# Antibody design against Arabidopsis NEDD8-specific protease 1

The target was NEDD8-specific protease 1 from Arabidopsis (UniProt Q9LSS7).

Target sequence: MGNTSDDDKILSYEDVVLRRSDLDILNGPIFLNDRVIEFYLSFLSTVHSSTTISLIPPSIAFWISNCPDTEYLKDFMKPLNLRDKDLLILPVNDNSNVEVAEGGLHWSLLVYYKEANTFVHHDSYMGVNRWSAKQLFKAVSPFVSNGDASYKECTDTPQQKNGYDCGVFLLATARVICEWFSSGGMKNRDELWFANVKETVPDLVNHLREEILALIKKLMSESVSK

Starting antibody Fv, with VH and VL each numbered sequentially: VH: QVQLQESGPGLVKPSQTLSLTCSFSGFSLSTSGVGVGWIRQPSGKGLEWLAHIYWDDDKSYNPSLKSRLTISKDTSKNQVSLKITSVTAADTAVYFCARYPGSTFDYWGQGTLVTVSS VL: DIQMTQSTSSLSASVGDRVTITCRASQGISNYLSWYQQKPGKAVKLLIYYASSLQSGVPSRFSGSGSGTDYTLTISSLQQEDFATYFCQQSYSTPYTFGQGTKLEIK

Predicted complex (target, then binder):
């Protein structure tokens, strides 16, 4: 039955379907949802079209960290071929129960970089997602290393200045790291992308919602002309 | 150990400018990704956020007071300053500075009393 | 502006009691809620951030809960050093506003 809520599909992009309400989320001072996050991660995947970069959708990352059956997890993870990836971008959410109607309240980013054999957690509200990030690290680490990967909380991560932009920080940080990797990556294990994130993310978060909105509108226009 | 200490004039005459300094140790605004803010408490009343400044010089002010407030930092001295212009008796309060890593004030100074009186 | 209301300004209790202090926001604040403890002549102390996260060095008898507009600080077994004034504060959007405070006194 058609509901007059106007939540019509506005764009199909890769495997993501955006709806009118997703535009409203970008315009408002409210949390980004997992559809907008997945959309922009998919966009970054096309821009940084490398077989060695994987940007994991929020639903997949959440499922991985909450899978109760280790044998089923192995069967699920094997086709993802994560051992062949040099860079993994994994969104983290603090929602531990997939059946709760409320989505996650806080987003952060877990990044694996193969050359350093290190997982780095970036949390724009320090300490909130530490548990969730460690669960995801433990679930993923066996599939990218022999269980010997390091885990690091990045204490220099730019901190959010309001209560609703954690998803924007996630996407800005992911973008800066992808750009860093595509420009040649690490020459020194202690330096990674940390300076680039610290220097670039604060300015980027101030206008990233507008950039994503403009991108969606551009893609909608191109979809109509086809 | 993170420590913050406020210093101020104690007594200020109406219409003058109130200047406050927060000196801190155990962290730095040059590399820490954090900020410092100011909160005040009039006698027998609640807490009122005034302003904060981040390591990257980004600033936020309470809109009701914005025209009278100036926050600044001196990173090399580990200091943050607040100026309040055109003070009145309503500005009499205990003034606190506190570290602001984003969304909460995790370490506070002991506070300094400022009285506005002719 | 988001108004923070602590409906009880003063609360009397005895050592060993379980104490609950409430805080209500005028709109949803998505767990961006902190609890502070203030004693005369002492620096204000952060107890709880993000509604339920315990700050380092704070005793485990303190806990926070709630969501949306309604938040609660609980002290599971009151100690003599817990007699103080408690404030909530929202950090969802500026101006970052505090509740009026709840003074916890000896019964």
């Amino acid at each position: 039955m058609g509901n007059t809520s106007d939540d019509d599909k506005i764009l199909s992009y890769e495997d993501v379907v955006l709806r009118r309400s997703d535009l409203d989320i970008l315009n408002g001072p409210i949390f980004l949802n997992d559809r907008v996050i997945e959309f922009y991660l998919s966009f970054l995947s096309t821009v940084h079209s490398s077989t060695t970069i994987s940007l994991i959708p929020p639903s997949i990352a959440f499922w991985i960290s909450n899978c109760p059956d280790t044998e089923y997890l192995k069967d699920f993870m094997k086709p993802l071929n994560l051992r062949d990836k040099d860079l993994l971008i994994l969104p983290v959410n603090d929602n531990s129960n997939v059946e709760v109607a409320e989505g996650g309240l806080h987003w952060s980013l877990l990044v694996y970089y193969k050359e350093a054999n290190t997982f780095v957690h970036h949390d724009s509200y320090m300490g909130v997602n530490r548990w969730s990030a460690k669960q995801l690290f433990k679930a993923v680490s066996p599939f990218v290393s022999n269980g010997d990967a390091s885990y690091k909380e990045c204490t220099d991560t730019p901190q959010q200045k309001n209560g609703y932009d954690c998803g924007v920080f996630l996407l800005a940080t992911a973008r800066v790291i992808c750009e860093w990797f595509s420009s040649g990556g690490m020459k020194n294990r202690d330096e990674l992308w940390f300076a680039n994130v610290k220097e670039t993310v604060p300015d980027l978060v101030n206008h990233l919602r507008e950039e994503i909105l403009a991108l969606i509108k551009k893609l909608m226009s191109e979809s109509v002309s086809k | 150990q993170v420590q913050l200490q406020e210093s101020g004039p104690g007594l200020v005459k109406p219409s003058q400018t109130l200047s406050l300094t927060c000196s801190f140790s155990g962290f730095s605004l040059s590399t820490s990704g954090v900020g410092v803010g100011w909160i005040r408490q009039p006698s027998g009343k609640g807490l009122e956020w005034l302003a904060h400044i981040y390591w990257d010089d980004d600033k936020s002010y309470n809109p009701s007071l914005k025209s009278r407030l100036t926050i600044s930092k001196d990173t090399s001295k580990n200091q943050v300053s607040l100026k309040i212009t055109s003070v009145t008796a309503a500005d009499t309060a205990v003034y606190f500075c506190a570290r602001y890593p984003g969304s909460t004030f995790d370490y506070w100074g002991q506070g300094t009393l400022v009285t506005v009186s002719s | 502006d988001i108004q923070m209301t602590q409906s009880t300004s003063s609360l009397s209790a005895s050592v060993g009691d379980r104490v609950t202090i409430t805080c209500r926001a005028s709109q949803g604040i998505s767990n961006y809620l902190s609890w502070y403890q203030q004693k005369p002549g002492k620096a204000v102390k952060l107890l709880i951030y993000y509604a339920s996260s315990l700050q380092s060095g704070v005793p485990s008898r303190f806990s926070g809960s709630g969501s949306g507009t309604d938040y609660t600080l609980t002290i599971s077994s009151l100690q003599q050093e817990d007699f103080a004034t408690y404030f909530c504060q929202q950090s969802y959007s500026t101006p970052y506003t505090f509740g009026q405070g709840t003074k916890l006194e000896i019964k």

All structures and binding outcomes described here were computed, and none was measured.

## VL position 50 and VH positions 52 and 102

The first mutant, VL Y50A with VL S91A, was predicted to bind as poorly as the start. It removed an aromatic ring from CDR-L2 and a hydroxyl from CDR-L3. Neither antibody could be placed reliably on the target, so contacts offered no explanation.

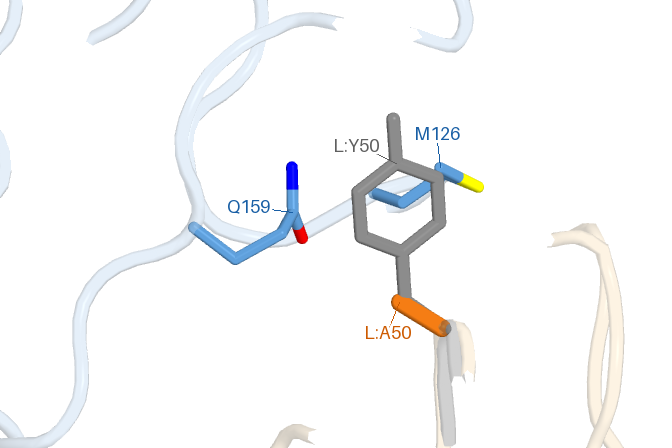
VL Y50A near target Met126 and Gln159, with the old binder overlaid on the new pose, the old side chain gray, the new one orange and target residues blue. Only one of the repeated predictions is pictured each time, with dashes for its possible hydrogen bonds; the text follows the consensus of the predictions, so the two can differ.

Combining VH G35S, H52Y and G102A also left predicted binding unchanged. Two flexible glycines acquired small side chains and a histidine became a larger aromatic residue, but the binding position remained uncertain.

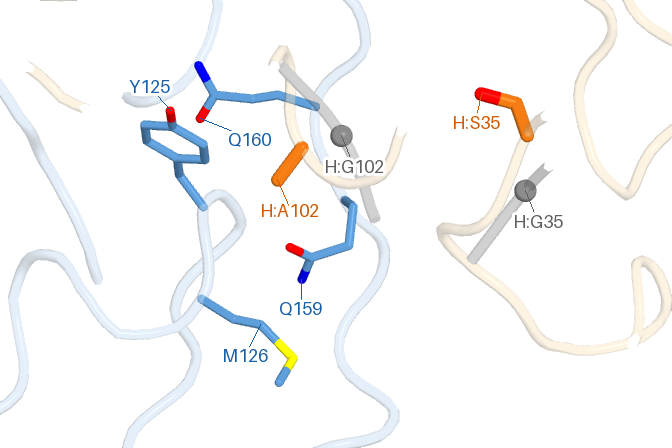
VH G102A and G35S with target Tyr125, Met126, Gln159 and Gln160.

VL Y50D alone brought neither a predicted gain nor a loss. A negative charge in place of the ring did not settle the pose, and the starting design was retained.

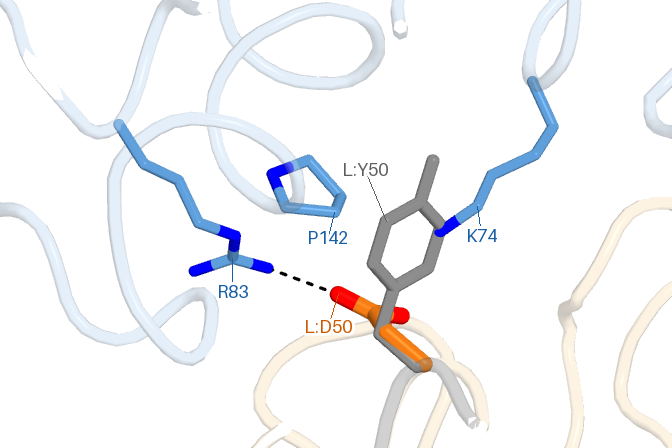
VL Y50D with target Lys74, Arg83 and Pro142, the old binder overlaid on the new pose.

VH H52Y and G102A, this time without G35S, were expected to enhance affinity, and this mutant became the best design so far. Its pose was still too uncertain to interpret. Comparison with the earlier triple mutant suggested that serine at VH position 35 had cancelled the benefit, perhaps because only glycine fitted there.

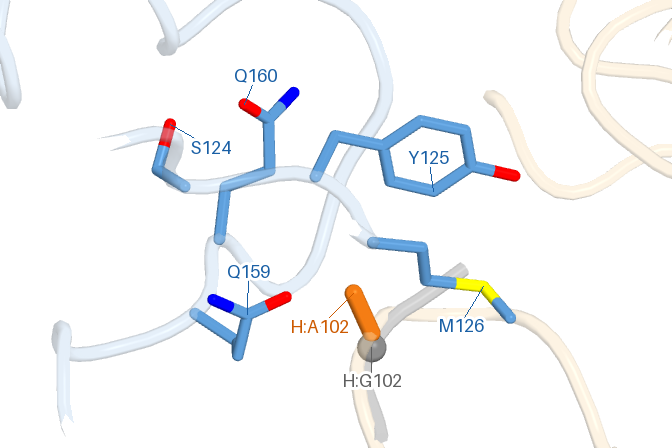
VH G102A with target Ser124, Tyr125, Met126, Gln159 and Gln160.

## CDR-H2 and CDR-L1

Adding VH S60Y and VL G28R gave a probable loss in predicted affinity, and the pair was set aside. Both introduced much larger side chains, but without a dependable pose the result could not be traced to either.

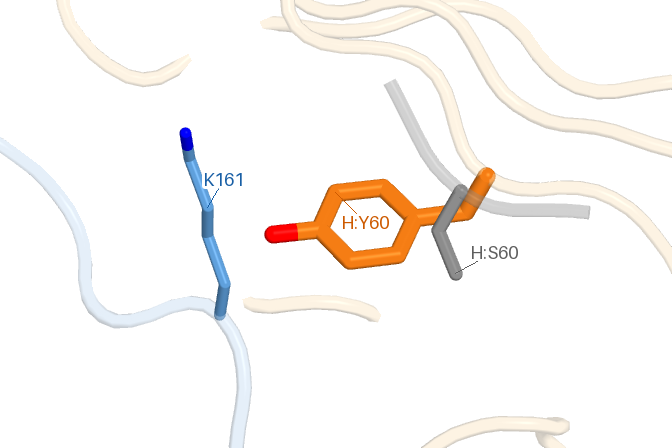
VH S60Y with target Lys161.

The mutant carrying VH D56G, VL S30F and VL S91L was also predicted to bind more weakly, again with some doubt, and was not kept. It removed a charge and exchanged small polar residues for hydrophobic ones. Where it sat on the target was unresolved, as was the cause.

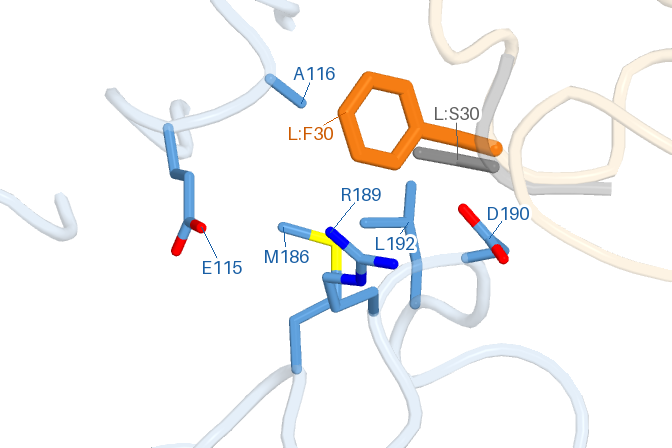
VL S30F with target Glu115, Ala116, Met186, Arg189, Asp190 and Leu192, the old binder overlaid on the new pose.

## CDR-H3 and CDR-H1

With VH S103N, VL G28R and VL S30T, the antibody was predicted to bind far more tightly, and all three substitutions were carried forward. A well-defined pose appeared for the first time. In CDR-H3, VH Asn103 lay against target Tyr125, Lys161 and Asn162 and hydrogen-bonded to the backbone of Asn162, a natural role for an amide beside an exposed loop.

In CDR-L1, VL Arg28 only grazed target Glu102, while VL Thr30 lightly met target Gly103, Gly104, Leu105 and Gly163. The asparagine had the closest contacts, but its share of the gain could not be separated from theirs.

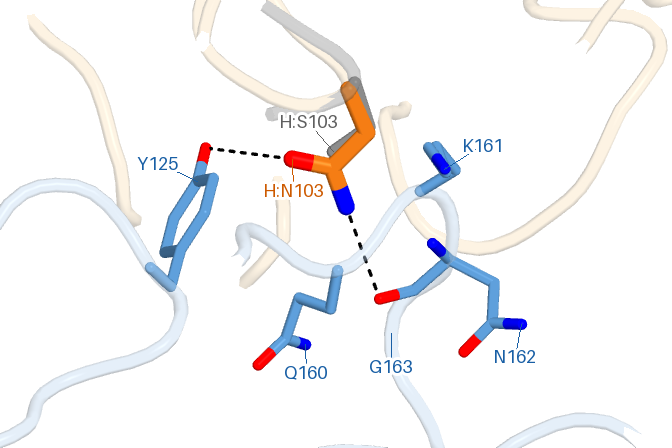
VH S103N with target Tyr125, Gln160, Lys161, Asn162 and Gly163.

The reversion VH N103S, together with VL T94D, was expected to reduce affinity and was not adopted. The shorter serine lost the bond to target Asn162 and only brushed Tyr125, Gln160 and Lys161. VL position 94 made no lasting contact as either residue.

Elsewhere, VH Tyr52 and Tyr100 stopped packing against target Lys161, and the VH Thr31 backbone lost its hydrogen bond to target Lys198. A new salt bridge from VH Asp56 to target Lys161 and a hydrogen bond from VH Thr104 to target Tyr125 apparently did not compensate.

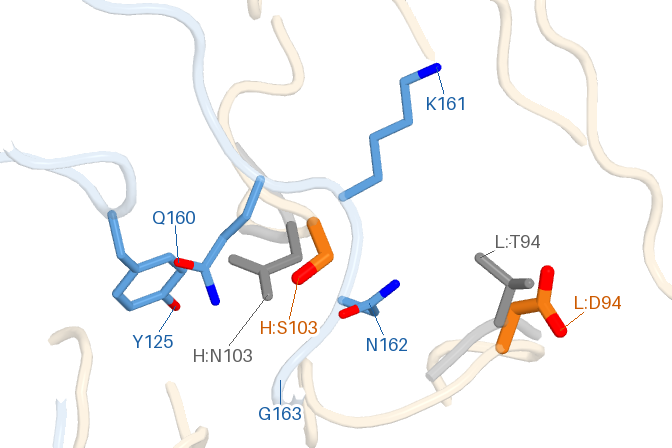
VH N103S and VL T94D with target Tyr125, Gln160, Lys161, Asn162 and Gly163.

VH N103S, now accompanied by VH S30D and G33S, produced a large predicted gain and a new best design so far. In CDR-H1, VH Gly33 had only skimmed target Gln159, whereas Ser33 rested against target Asp156 and hydrogen-bonded to both its side chain and its backbone. A small hydroxyl group suits such a site because it can both donate and accept hydrogen bonds. VH Asp30, like the serine before it, scarcely reached target Lys198.

This time VH Ser103 hydrogen-bonded to target Tyr125 and packed against Lys161. VL Thr30 settled onto target Leu105, although the bond from VH Thr31 to target Lys198 was again lost. The contacts pointed to G33S as the likeliest contributor, though it was never tested alone, and the fit of VH Ser103 seemed to depend on the accompanying substitutions.

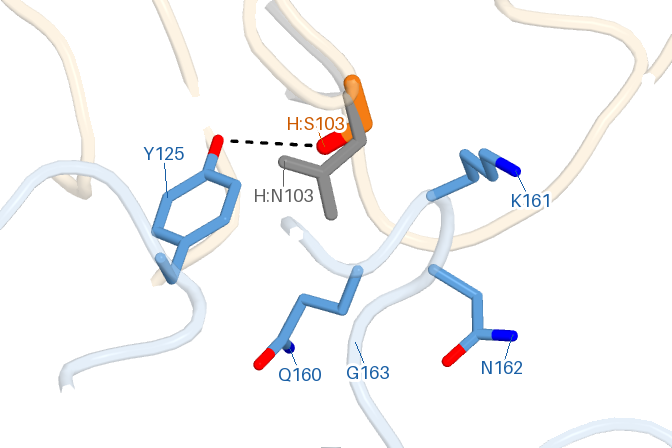
VH N103S with target Tyr125, Gln160, Lys161, Asn162 and Gly163.

## CDR-L1, CDR-L3 and VH position 57

VL T94E left predicted affinity about the same and was not retained. Threonine had made no persistent contact, and the longer glutamate just reached target Lys161 without forming a salt bridge. The VH Ser33 backbone gained a hydrogen bond to target Asp156, while VL Thr30 and Asn31 lost their packing against target Leu105, changes that may have offset each other.

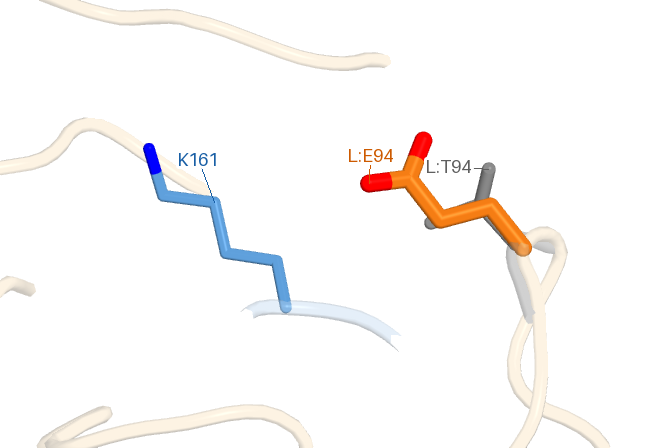
VL T94E with target Lys161.

No appreciable change was predicted for VH D57K with VL A51T, so the best design so far stood. Neither position engaged the target steadily before or after, which may explain why a charge reversal was tolerated. Backbone hydrogen bonds formed from VH Thr31 to target Lys198 and from VH Ser33 to target Asp156, as did a salt bridge between VH Asp56 and target Lys161. Against these, packing was lost between VH Ser33 and target Asp156 and between VL Thr30 and target Leu105.

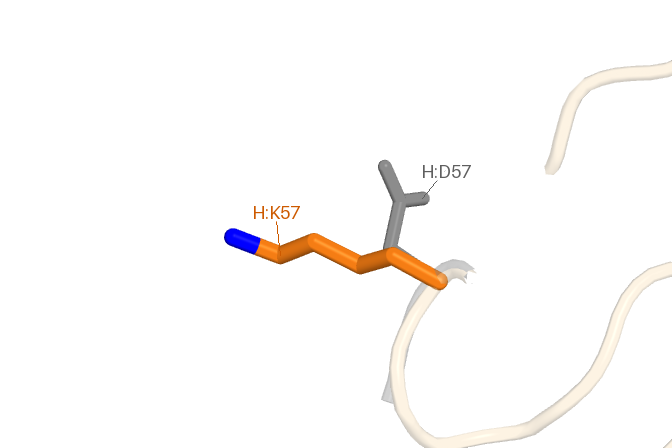
VH D57K, with no target residue near enough to be drawn.

A mutant combining VH D30S, VL N31T and VL S93N was expected to bind about as tightly as the best design so far and did not replace it. VH position 30 stayed in marginal contact with target Lys198, suggesting that its charge mattered little. VL Thr31 gave up the packing that asparagine had made with target Leu105, and VL Thr30 lost its own. VL Asn93 added a faint contact with target Asn162 to the one serine had made with Tyr164.

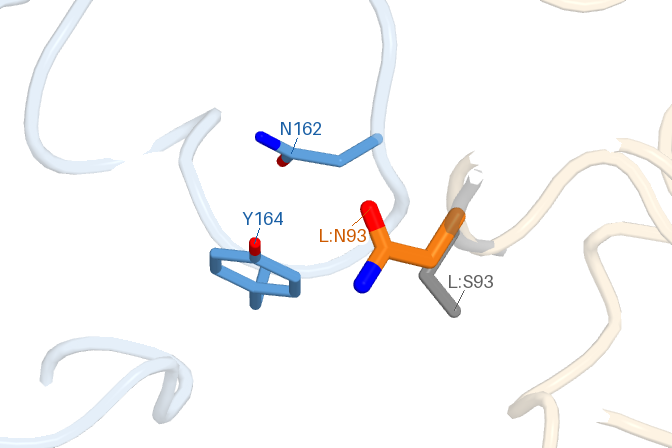
VL S93N with target Asn162 and Tyr164.

Together, VH D57K, VL N31H and VL T94E gave a slight predicted gain and were kept. VL His31 lay against target Glu102, where asparagine had lain against Leu105, and VL Arg28 formed a salt bridge with the same glutamate. The VH Ser33 backbone also bonded to target Asp156. VH Lys57 had no stable contact, and VL Glu94 only grazed target Lys161.

Histidine and arginine are plausible partners for an acidic loop residue, and D57K and T94E had each appeared in mutants with little predicted effect. N31H was therefore a reasonable candidate for the gain, although a joint effect remained possible.

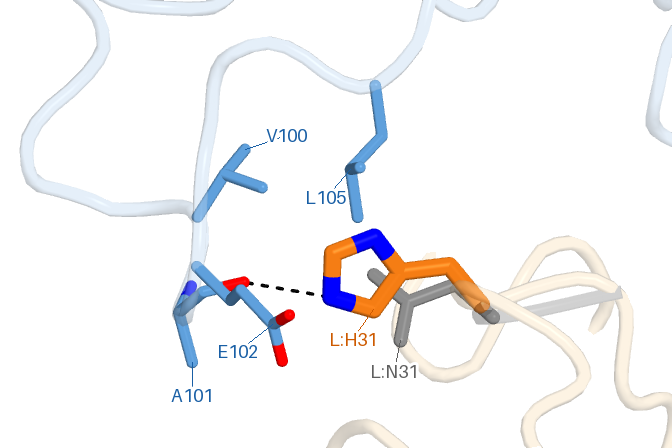
VL N31H with target Val100, Ala101, Glu102 and Leu105.

The single substitution VL S91T was expected to reduce affinity and was discarded. Threonine preserved the hydrogen bond to target Tyr125, but VH Ser103 lost its own bond to that tyrosine, and VH Thr104 bonded to it instead while losing its packing against target Met126. VH Tyr54 gained a hydrogen bond to the backbone of target Gln159, and VH Asp56 met target Pro202. The added methyl group may have crowded the region where CDR-L3 and CDR-H3 shared the tyrosine.

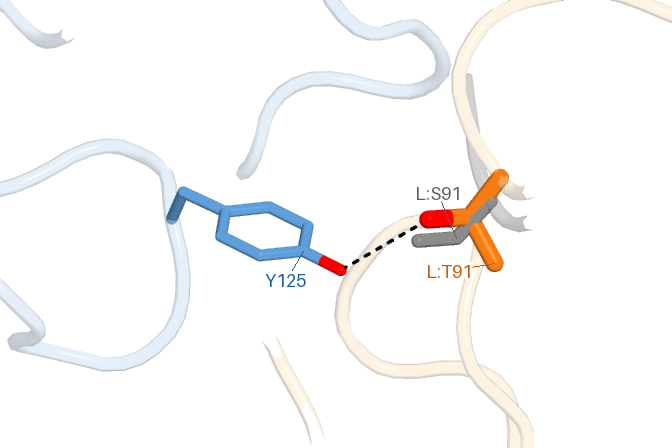
VL S91T with target Tyr125.

## The whole interface

The best design overall carried VH S30D, G33S, H52Y, D57K and G102A, with VL G28R, S30T, N31H and T94E. It was predicted to bind far more tightly than the start, through a confidently modelled interface.

Final sequences: VH: QVQLQESGPGLVKPSQTLSLTCSFSGFSLDTSSVGVGWIRQPSGKGLEWLAYIYWDKDKSYNPSLKSRLTISKDTSKNQVSLKITSVTAADTAVYFCARYPASTFDYWGQGTLVTVSS VL: DIQMTQSTSSLSASVGDRVTITCRASQRITHYLSWYQQKPGKAVKLLIYYASSLQSGVPSRFSGSGSGTDYTLTISSLQQEDFATYFCQQSYSEPYTFGQGTKLEIK

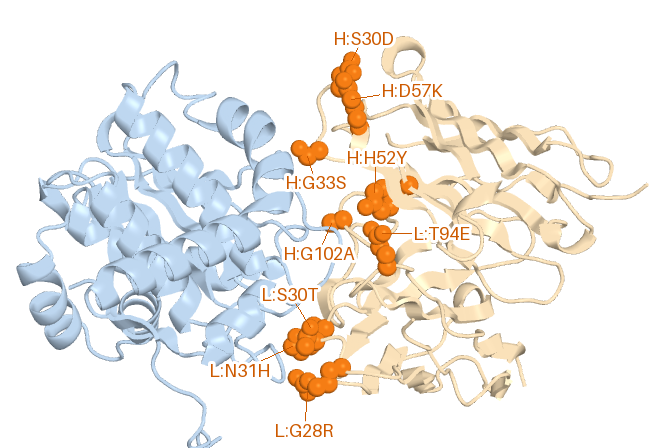
The final complex, with the target pale blue, the binder pale orange and side chains that differ from the start as orange spheres.

The predictions favored a binder that surrounded target Lys161 and the neighboring Tyr125 and Met126. The lysine was met by aromatic rings at VH Tyr52, Tyr54 and Tyr100, a salt bridge from VH Asp58, and a hydrogen bond to its backbone from VL Tyr96. Target Tyr125 and Met126 accommodated compact residues at VH Pro101, Ala102 and Thr104, with small hydroxyl side chains at VH Ser103 and VL Ser91 bonding to the tyrosine. VL Tyr49 and Tyr50 extended this patch to target Val128. VL Tyr32 hydrogen-bonded to target His106 and Gln160, and VL Tyr92 covered target Gly163 and Tyr164. Many of these positions were never varied, so their roles rested on modelled contacts alone.

At the edges, the favored designs offered a small hydrogen-bonding residue at VH position 33 for target Asp156, a large aromatic at VH position 55 for target Lys198 and Pro202, and arginine and histidine at VL positions 28 and 31 for target Glu102. The predictions argued against extra bulk at VL position 91 and serine at VH position 35. They gave little reason to expect tighter binding from charge changes alone at VH positions 30 and 57 or VL position 94, which hardly reached the target.